Interviewer: The target is a DUF306 domain-containing protein from Cellulomonas, with this sequence: MTDPTGTWRLVLLDGRPPASDTHGPVTLTFDGDGMLYGMAGVNRVRATWSADADDQLAVGPLVSTMMAGPDDAMATERDLLALLSVRLAATVDDGGLRLVSEDGTEAVLVPEDPLRSV

The starting minibinder is: RLFEQVGVTEEEFEARMARQAERDRPLYERPGTSIVYFLFEPRTGEAEPREVAGTASPEKVRRALAEGLAILRAAAREGDIPAPFVAILIPPPQ

Predicted structure:
Amino acid sequence: MTDPTGTWRLVLLDGRPPASDTHGPVTLTFDGDGMLYGMAGVNRVRATWSADADDQLAVGPLVSTMMAGPDDAMATERDLLALLSVRLAATVDDGGLRLVSEDGTEAVLVPEDPLRSV
Amino acid sequence: RLFEQVGVTEEEFEARMARQAERDRPLYERPGTSIVYFLFEPRTGEAEPREVAGTASPEKVRRALAEGLAILRAAAREGDIPAPFVAILIPPPQ
């Protein structure tokens, strides 16, 4: 059983580095109570999440603020929200979290920068 | 009216919604996907839906809106979402 709980920083989305604005990195937190929250590029997002016995991750309706930002950050956010809105195969290993949709779109995430913990 | 509570004009909201909906078009053009745009007052939890874009069924929109508002209200009680302009992305069926 894959356990995606933790705070993760997005490093690749469909093979390309994400863009974000001055609010910092794109992050997702999956908490142990079944809540997802994060910074999707420009806007903060929240949803429920669940995982089943075959390592499939499902995210519920995504709640987001509606701030505007740079076009590249908005495009990253849109692509990330699109990925999160479908059923995902989730893999956790030493180097991070990998989310893959049925059509092969992939997000690669690593543990959040340790500087936040100090 | 909720606009007075959150301190924005209808014209400001409509302009922001129109710009956001144009940017969001690739999301809600997917079959069965919708986005609900609404005003939200974090202090009271009051919400006013202003537009539904996309093709999700009315039943799915109602369920997703109820779930999304519950999430938003819980976060607002903890001080986590102070924004008056909010959207809910309703995923396509699996």

Designer: All the structures and binding effects here are predictions rather than measurements, and they may be mistaken.

Interviewer: The first round is R23V, in the binder's second helix. What happens?

Designer: It ranks about level with the start, which remains the parent sequence. Arginine lies against target M74 and has a backbone hydrogen bond to target R78. Valine loses both and simply touches R78, so the arginine seems dispensable.

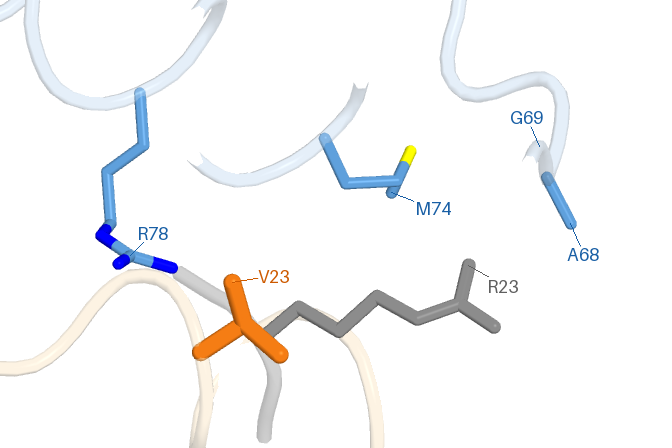
R23V is shown with the old side chain in gray, the new one in orange, and target A68, G69, M74 and R78 in blue. Throughout, dashed lines are the polar contacts of just the one model drawn; the discussion ignores those that don't recur across predictions.

Interviewer: What about I71W/L89W, in the third helix and third strand?

Designer: The pair comes out behind in the prediction. Binder W71 loses isoleucine's contacts with target M35 and A47, and nearby binder E67 loses its hydrogen bond to target T48. Binder W89 trades target L81 for L84 and S85. The rings may be too bulky, though neither can be blamed separately.

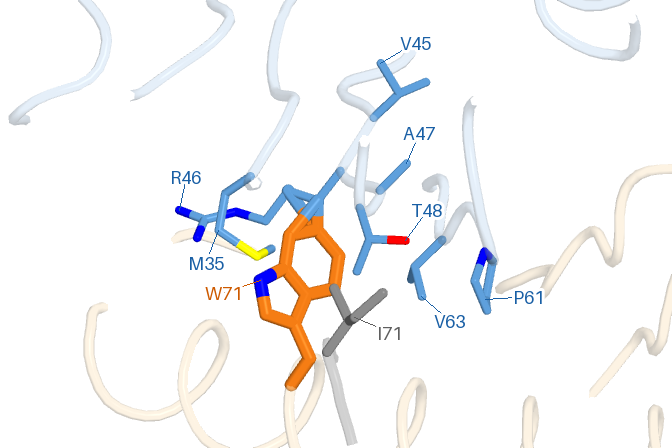
I71W is shown with target M35, R46, A47, T48 and V63.

Interviewer: And the loop substitutions R30M/P91N?

Designer: Computed binding holds steady. Methionine still touches target A82 but gives up arginine's hydrogen bonds to A82 and S85. Asparagine leaves target P61 and hydrogen-bonds to the backbone of target V59. These changes might cancel, or each might matter little.

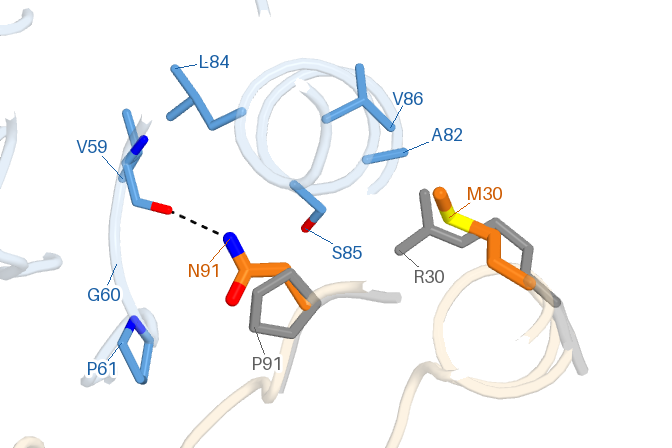
R30M/P91N appears with target V59, P61, A82 and S85.

Interviewer: How does R23F/R30K do?

Designer: Its rank is essentially unchanged. Phenylalanine lies against target M74 and R78, while lysine loses the hydrogen bonds at binder position 30 and only grazes target V86. Neither original arginine looks essential.

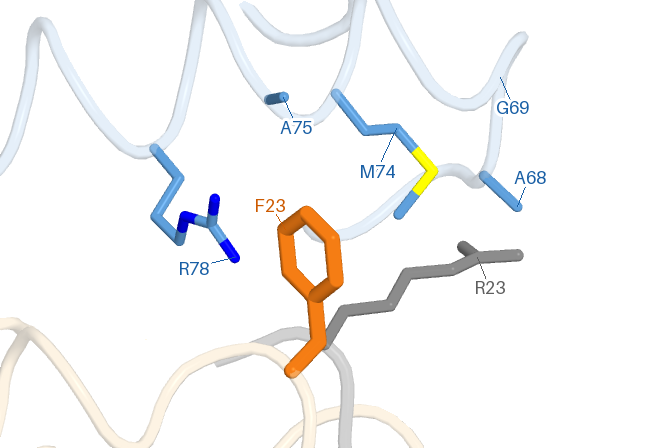
R23F is drawn beside target A68, M74 and R78.

Interviewer: What does A75I do in the third helix?

Designer: The modelled interaction gets weaker. Alanine and isoleucine both touch target R46. Binder P26 loses contact with target R78, but that also happens in neutral rounds, so the contacts don't explain the drop.

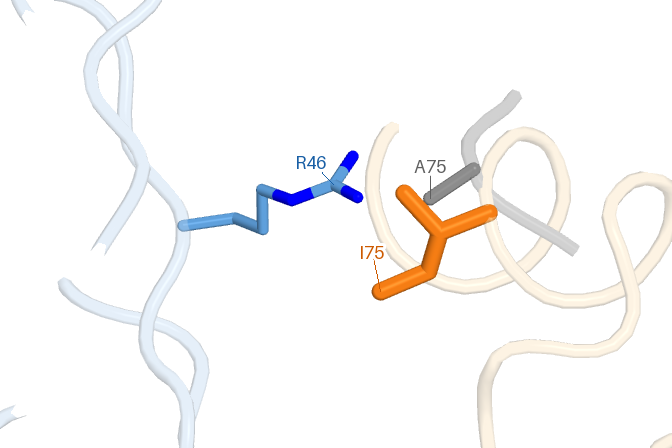
A75I is shown next to target R46.

Interviewer: And L27W, in the second helix?

Designer: It ranks lower. Leucine rests against R78 and A82 on a target helix. Tryptophan exchanges A82 for target L81, and binder R30 loses its hydrogen bond to target S85. The large ring may disturb how its neighbors meet that helix.

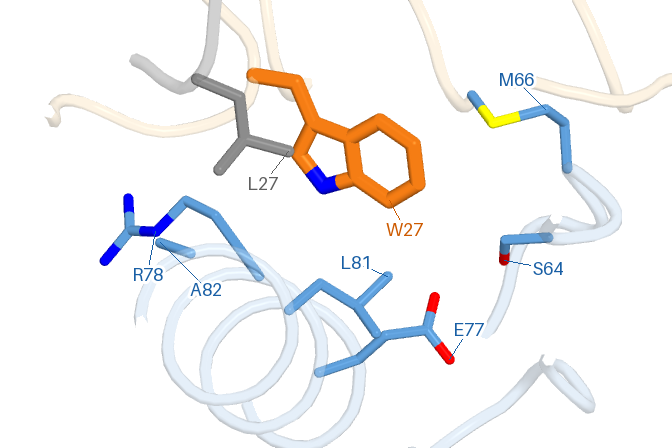
L27W appears with target R78, L81 and A82.

Interviewer: What comes of L27N/L89F?

Designer: Computed binding goes down. The short, polar asparagine no longer reaches target R78, and binder R30 lets go of target A82. Phenylalanine keeps the contacts of binder L89 and adds target S64. The losses point toward position 27, although the pair doesn't isolate it.

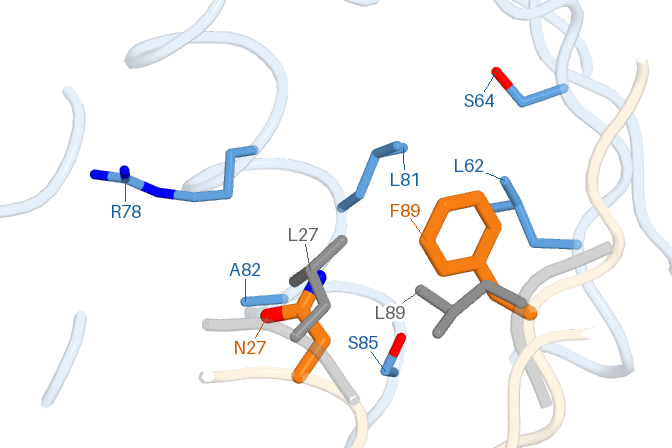
L27N/L89F is shown with target L62, S64, R78, L81 and A82.

Interviewer: And L27K alone?

Designer: This also falls behind in the prediction. Lysine touches target R78, but both it and binder R30 lose their packing against target A82. A positive charge beside R78 may be unfavorable too. Taken together, the variants suggest that this spot suits a medium-sized hydrophobic side chain.

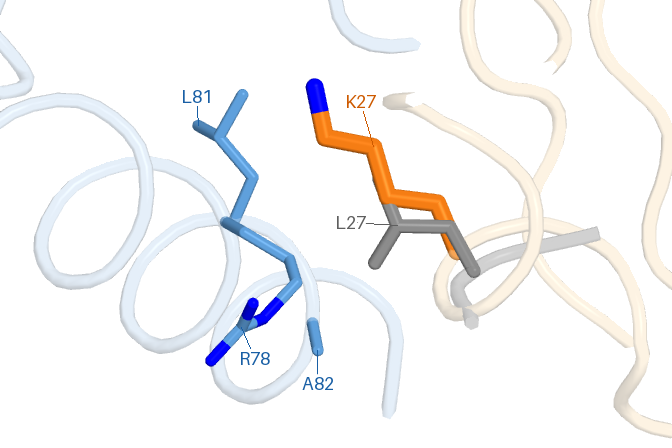
L27K is drawn with target R78, L81 and A82.

Interviewer: How does I71F fare?

Designer: It ranks lower, so the start is still the parent sequence. Phenylalanine gains target T48 but loses target R46 and V63, while binder E67 parts from target T48 and P61. E67 does the same in the variant containing I71W, which suggests that an aromatic ring here crowds it.

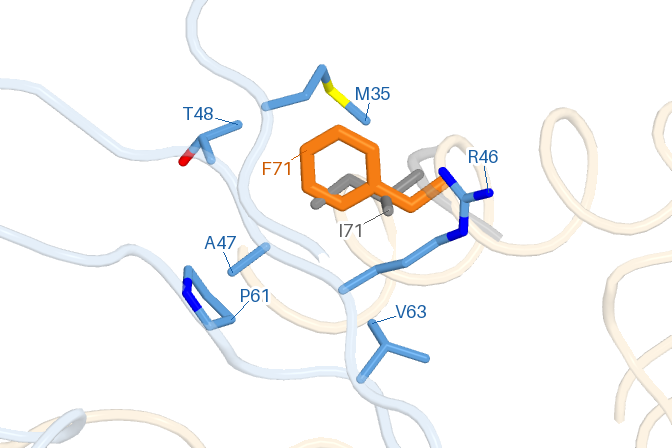
I71F appears among target M35, R46, A47, T48 and V63.

Interviewer: What happens with A87R, in the binder's third strand?

Designer: Computed binding goes up by a large margin, and this becomes the parent sequence. Alanine pairs its backbone with target S64 and touches target M66. Arginine keeps both, adds hydrogen bonds to S64 and the backbone of target T65, and forms a salt bridge with target E77. Its length and charge probably let it reach polar partners that a methyl group leaves unused.

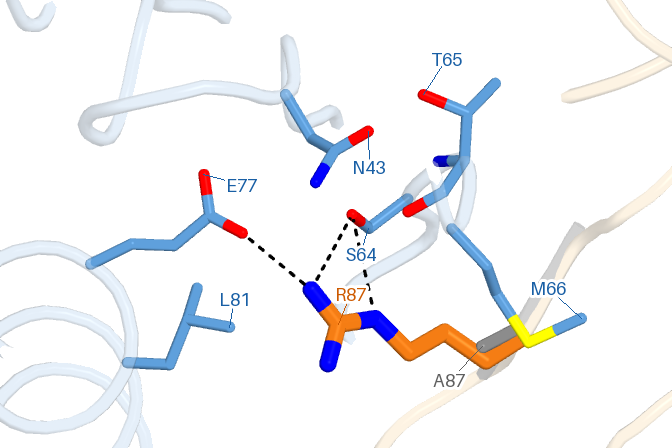
A87R is shown with target S64, T65, M66 and E77.

Interviewer: On that parent sequence, what does L72F/A75I do in the third helix?

Designer: It comes out far behind in the prediction. The new side chains keep the same target partners, V63 and R46 respectively, but binder I71 loses R46. Crowding is plausible. A75I was unfavorable alone on the earlier parent sequence, though phenylalanine's share of this drop is unknown.

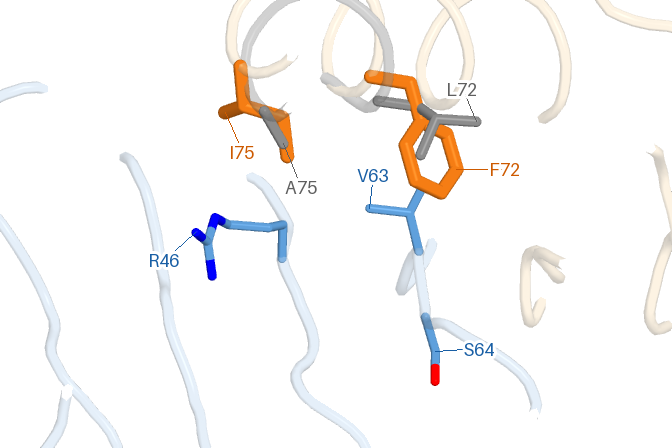
L72F/A75I is drawn beside target R46, V63 and S64.

Interviewer: And P26E/A75W, in the second and third helices?

Designer: The ranking hardly moves, and the pair isn't kept. Glutamate adds a salt bridge to target R78, which proline only touched. Tryptophan spreads from target R46 onto R44, V45 and V63. Binder D80 switches its salt bridge from target R46 to R44, while binder E78 takes up R46. Extra contacts evidently need not improve predicted binding, and size alone can't explain the A75I result.

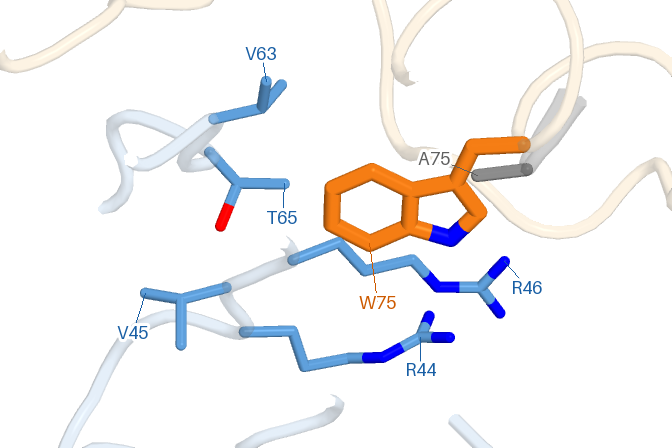
A75W appears with target R44, V45, R46 and V63.

Interviewer: What about G68I, also in the third helix?

Designer: The modelled interaction weakens. Glycine only brushes target V63, whereas isoleucine meets target P61, L62 and V63. Binder I71 loses V63 at the same time, so the added side chain may compete for space with its neighbor.

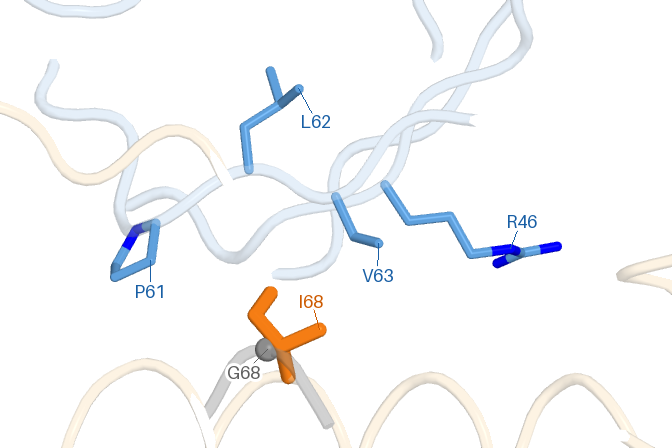
G68I is shown with target P61, L62 and V63.

Interviewer: How does A64D/I71V do in that helix?

Designer: It ranks higher and becomes the parent sequence. Aspartate touches target P61 just as alanine did. Valine keeps target M35, R46 and V63 while giving up A47, and binder F13 now reaches target M66. A better fit for the smaller side chain would agree with the aromatic results at position 71, but either substitution could be responsible.

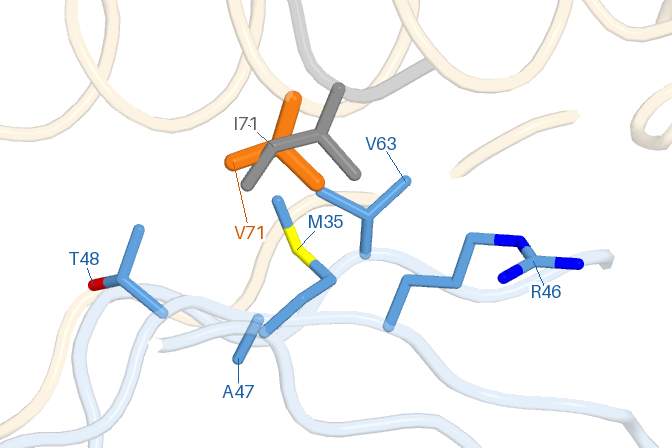
I71V is drawn with target M35, R46, A47 and V63.

Interviewer: What does R87P do in the binder's third strand?

Designer: Computed binding drops, so arginine stays. Proline retains a backbone hydrogen bond with target S64 and contact with target M66, but loses arginine's additional hydrogen bonds and the salt bridge to target E77. That supports a role for those polar contacts, though proline may also strain the strand.

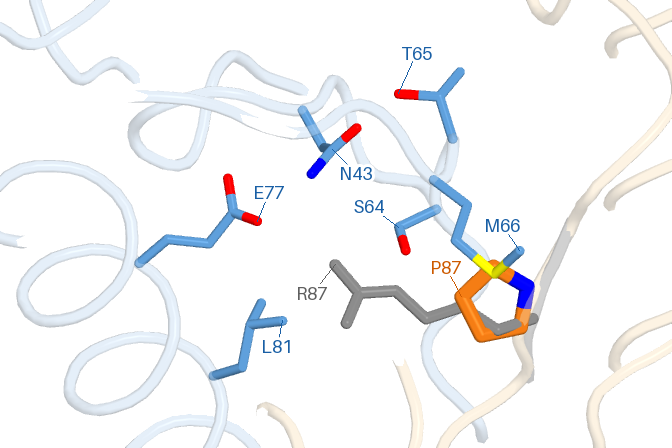
R87P appears beside target S64, T65, M66 and E77.

Interviewer: And L72Q/V86L, in the third helix and third strand?

Designer: It comes out about even in the prediction and isn't carried forward. Glutamine still touches target V63, and leucine makes fuller contact with target T65 than valine did. Losses elsewhere, including the backbone hydrogen bond between binder F85 and target M66, may offset any gain.

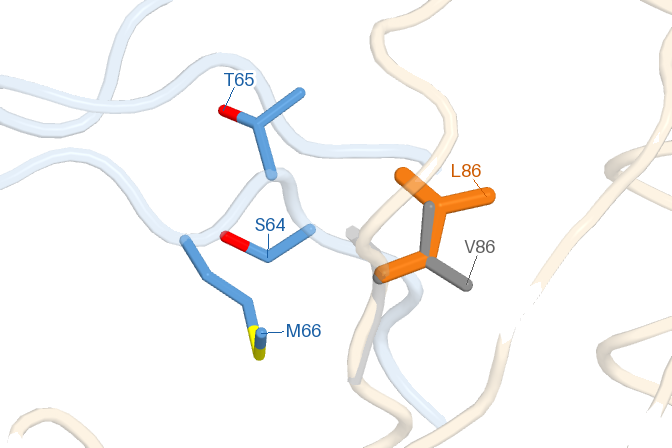
V86L is shown with target S64, T65 and M66.

Interviewer: What about F38L, in the first strand?

Designer: The modelled interaction gets stronger, making this the parent sequence. Both side chains only skim target M66, so direct contact doesn't explain it. Binder R16 gains contact with M66, and binder Q94 with the target's R87, which may reflect a small adjustment in how the binder sits.

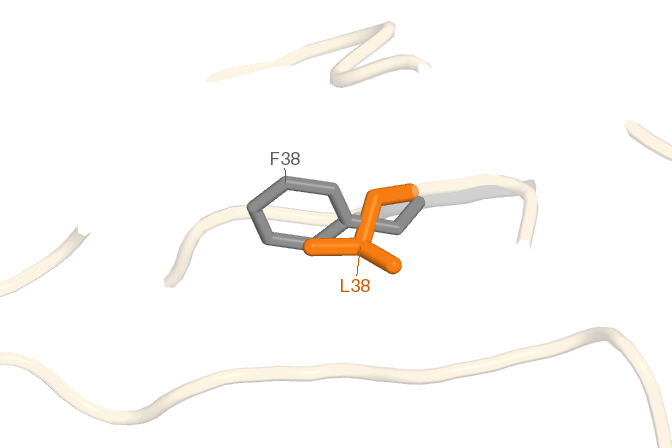
F38L is shown with no target residue close enough to be drawn.

Interviewer: How does L89V fare in the third strand?

Designer: It ranks about the same, and leucine stays. Either residue pairs its backbone with target L62 and rests against it, so the shorter hydrophobic side chain seems sufficient.

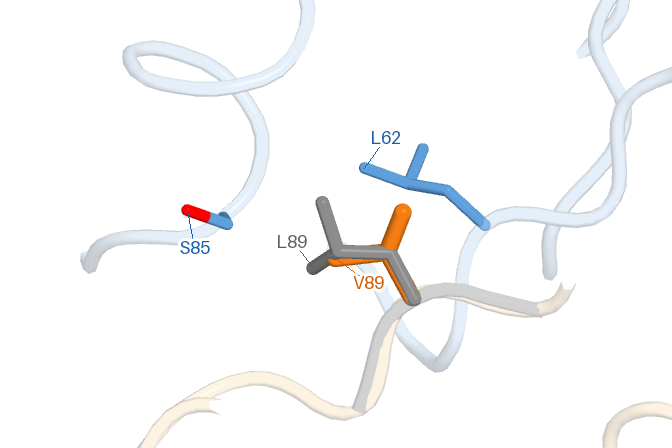
L89V is drawn with target L62 and S85.

Interviewer: Which design is best overall?

Designer: The one carrying F38L/A64D/I71V/A87R. It ranks far higher than the start, and its interface is predicted with confidence. Its sequence is: RLFEQVGVTEEEFEARMARQAERDRPLYERPGTSIVYLLFEPRTGEAEPREVAGTASPEKVRRDLAEGLAVLRAAAREGDIPAPFVRILIPPPQ

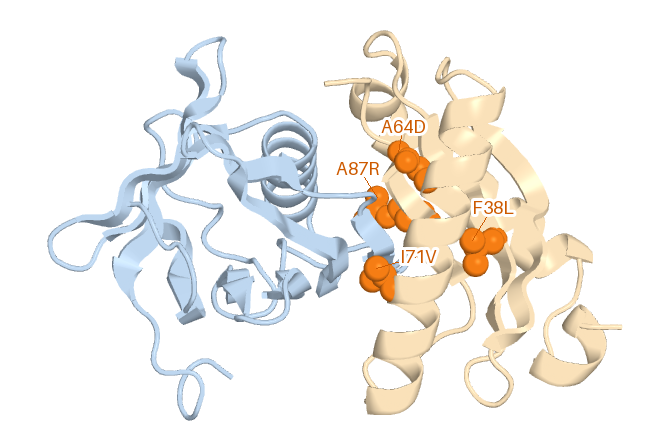
The whole final complex is shown with the target in pale blue, the binder in pale orange, and the side chains that differ from the start as orange spheres.

Interviewer: So what does this target want from a binder?

Designer: The predictions favor a strand that pairs its backbone with target L62, S64 and M66, here through binder positions 89, 87 and 85. The clearest side-chain preference is arginine at binder 87, reaching target S64, T65 and E77. Binder F13, R16, Q20, Y37 and F85 gather around target M66, and leucine is favored over phenylalanine at binder 38, probably for indirect reasons.

On the binder's helices, the predictions favor modest hydrophobic side chains: leucine at 27 against target R78, L81 and A82, and valine or isoleucine at 71 against target M35, R46 and V63. Valine's advantage is seen only together with aspartate at binder 64.

They disfavor aromatic rings at binder 71, isoleucine at 68 or 75, bulky or polar replacements at 27, and proline at 87. Binder positions 23 and 30 tolerate the alternatives tried, and 89 accepts valine. Added bulk tends to rank lower where it costs neighboring residues their contacts, while the largest predicted gain comes from reaching new polar partners with the backbone pairing intact.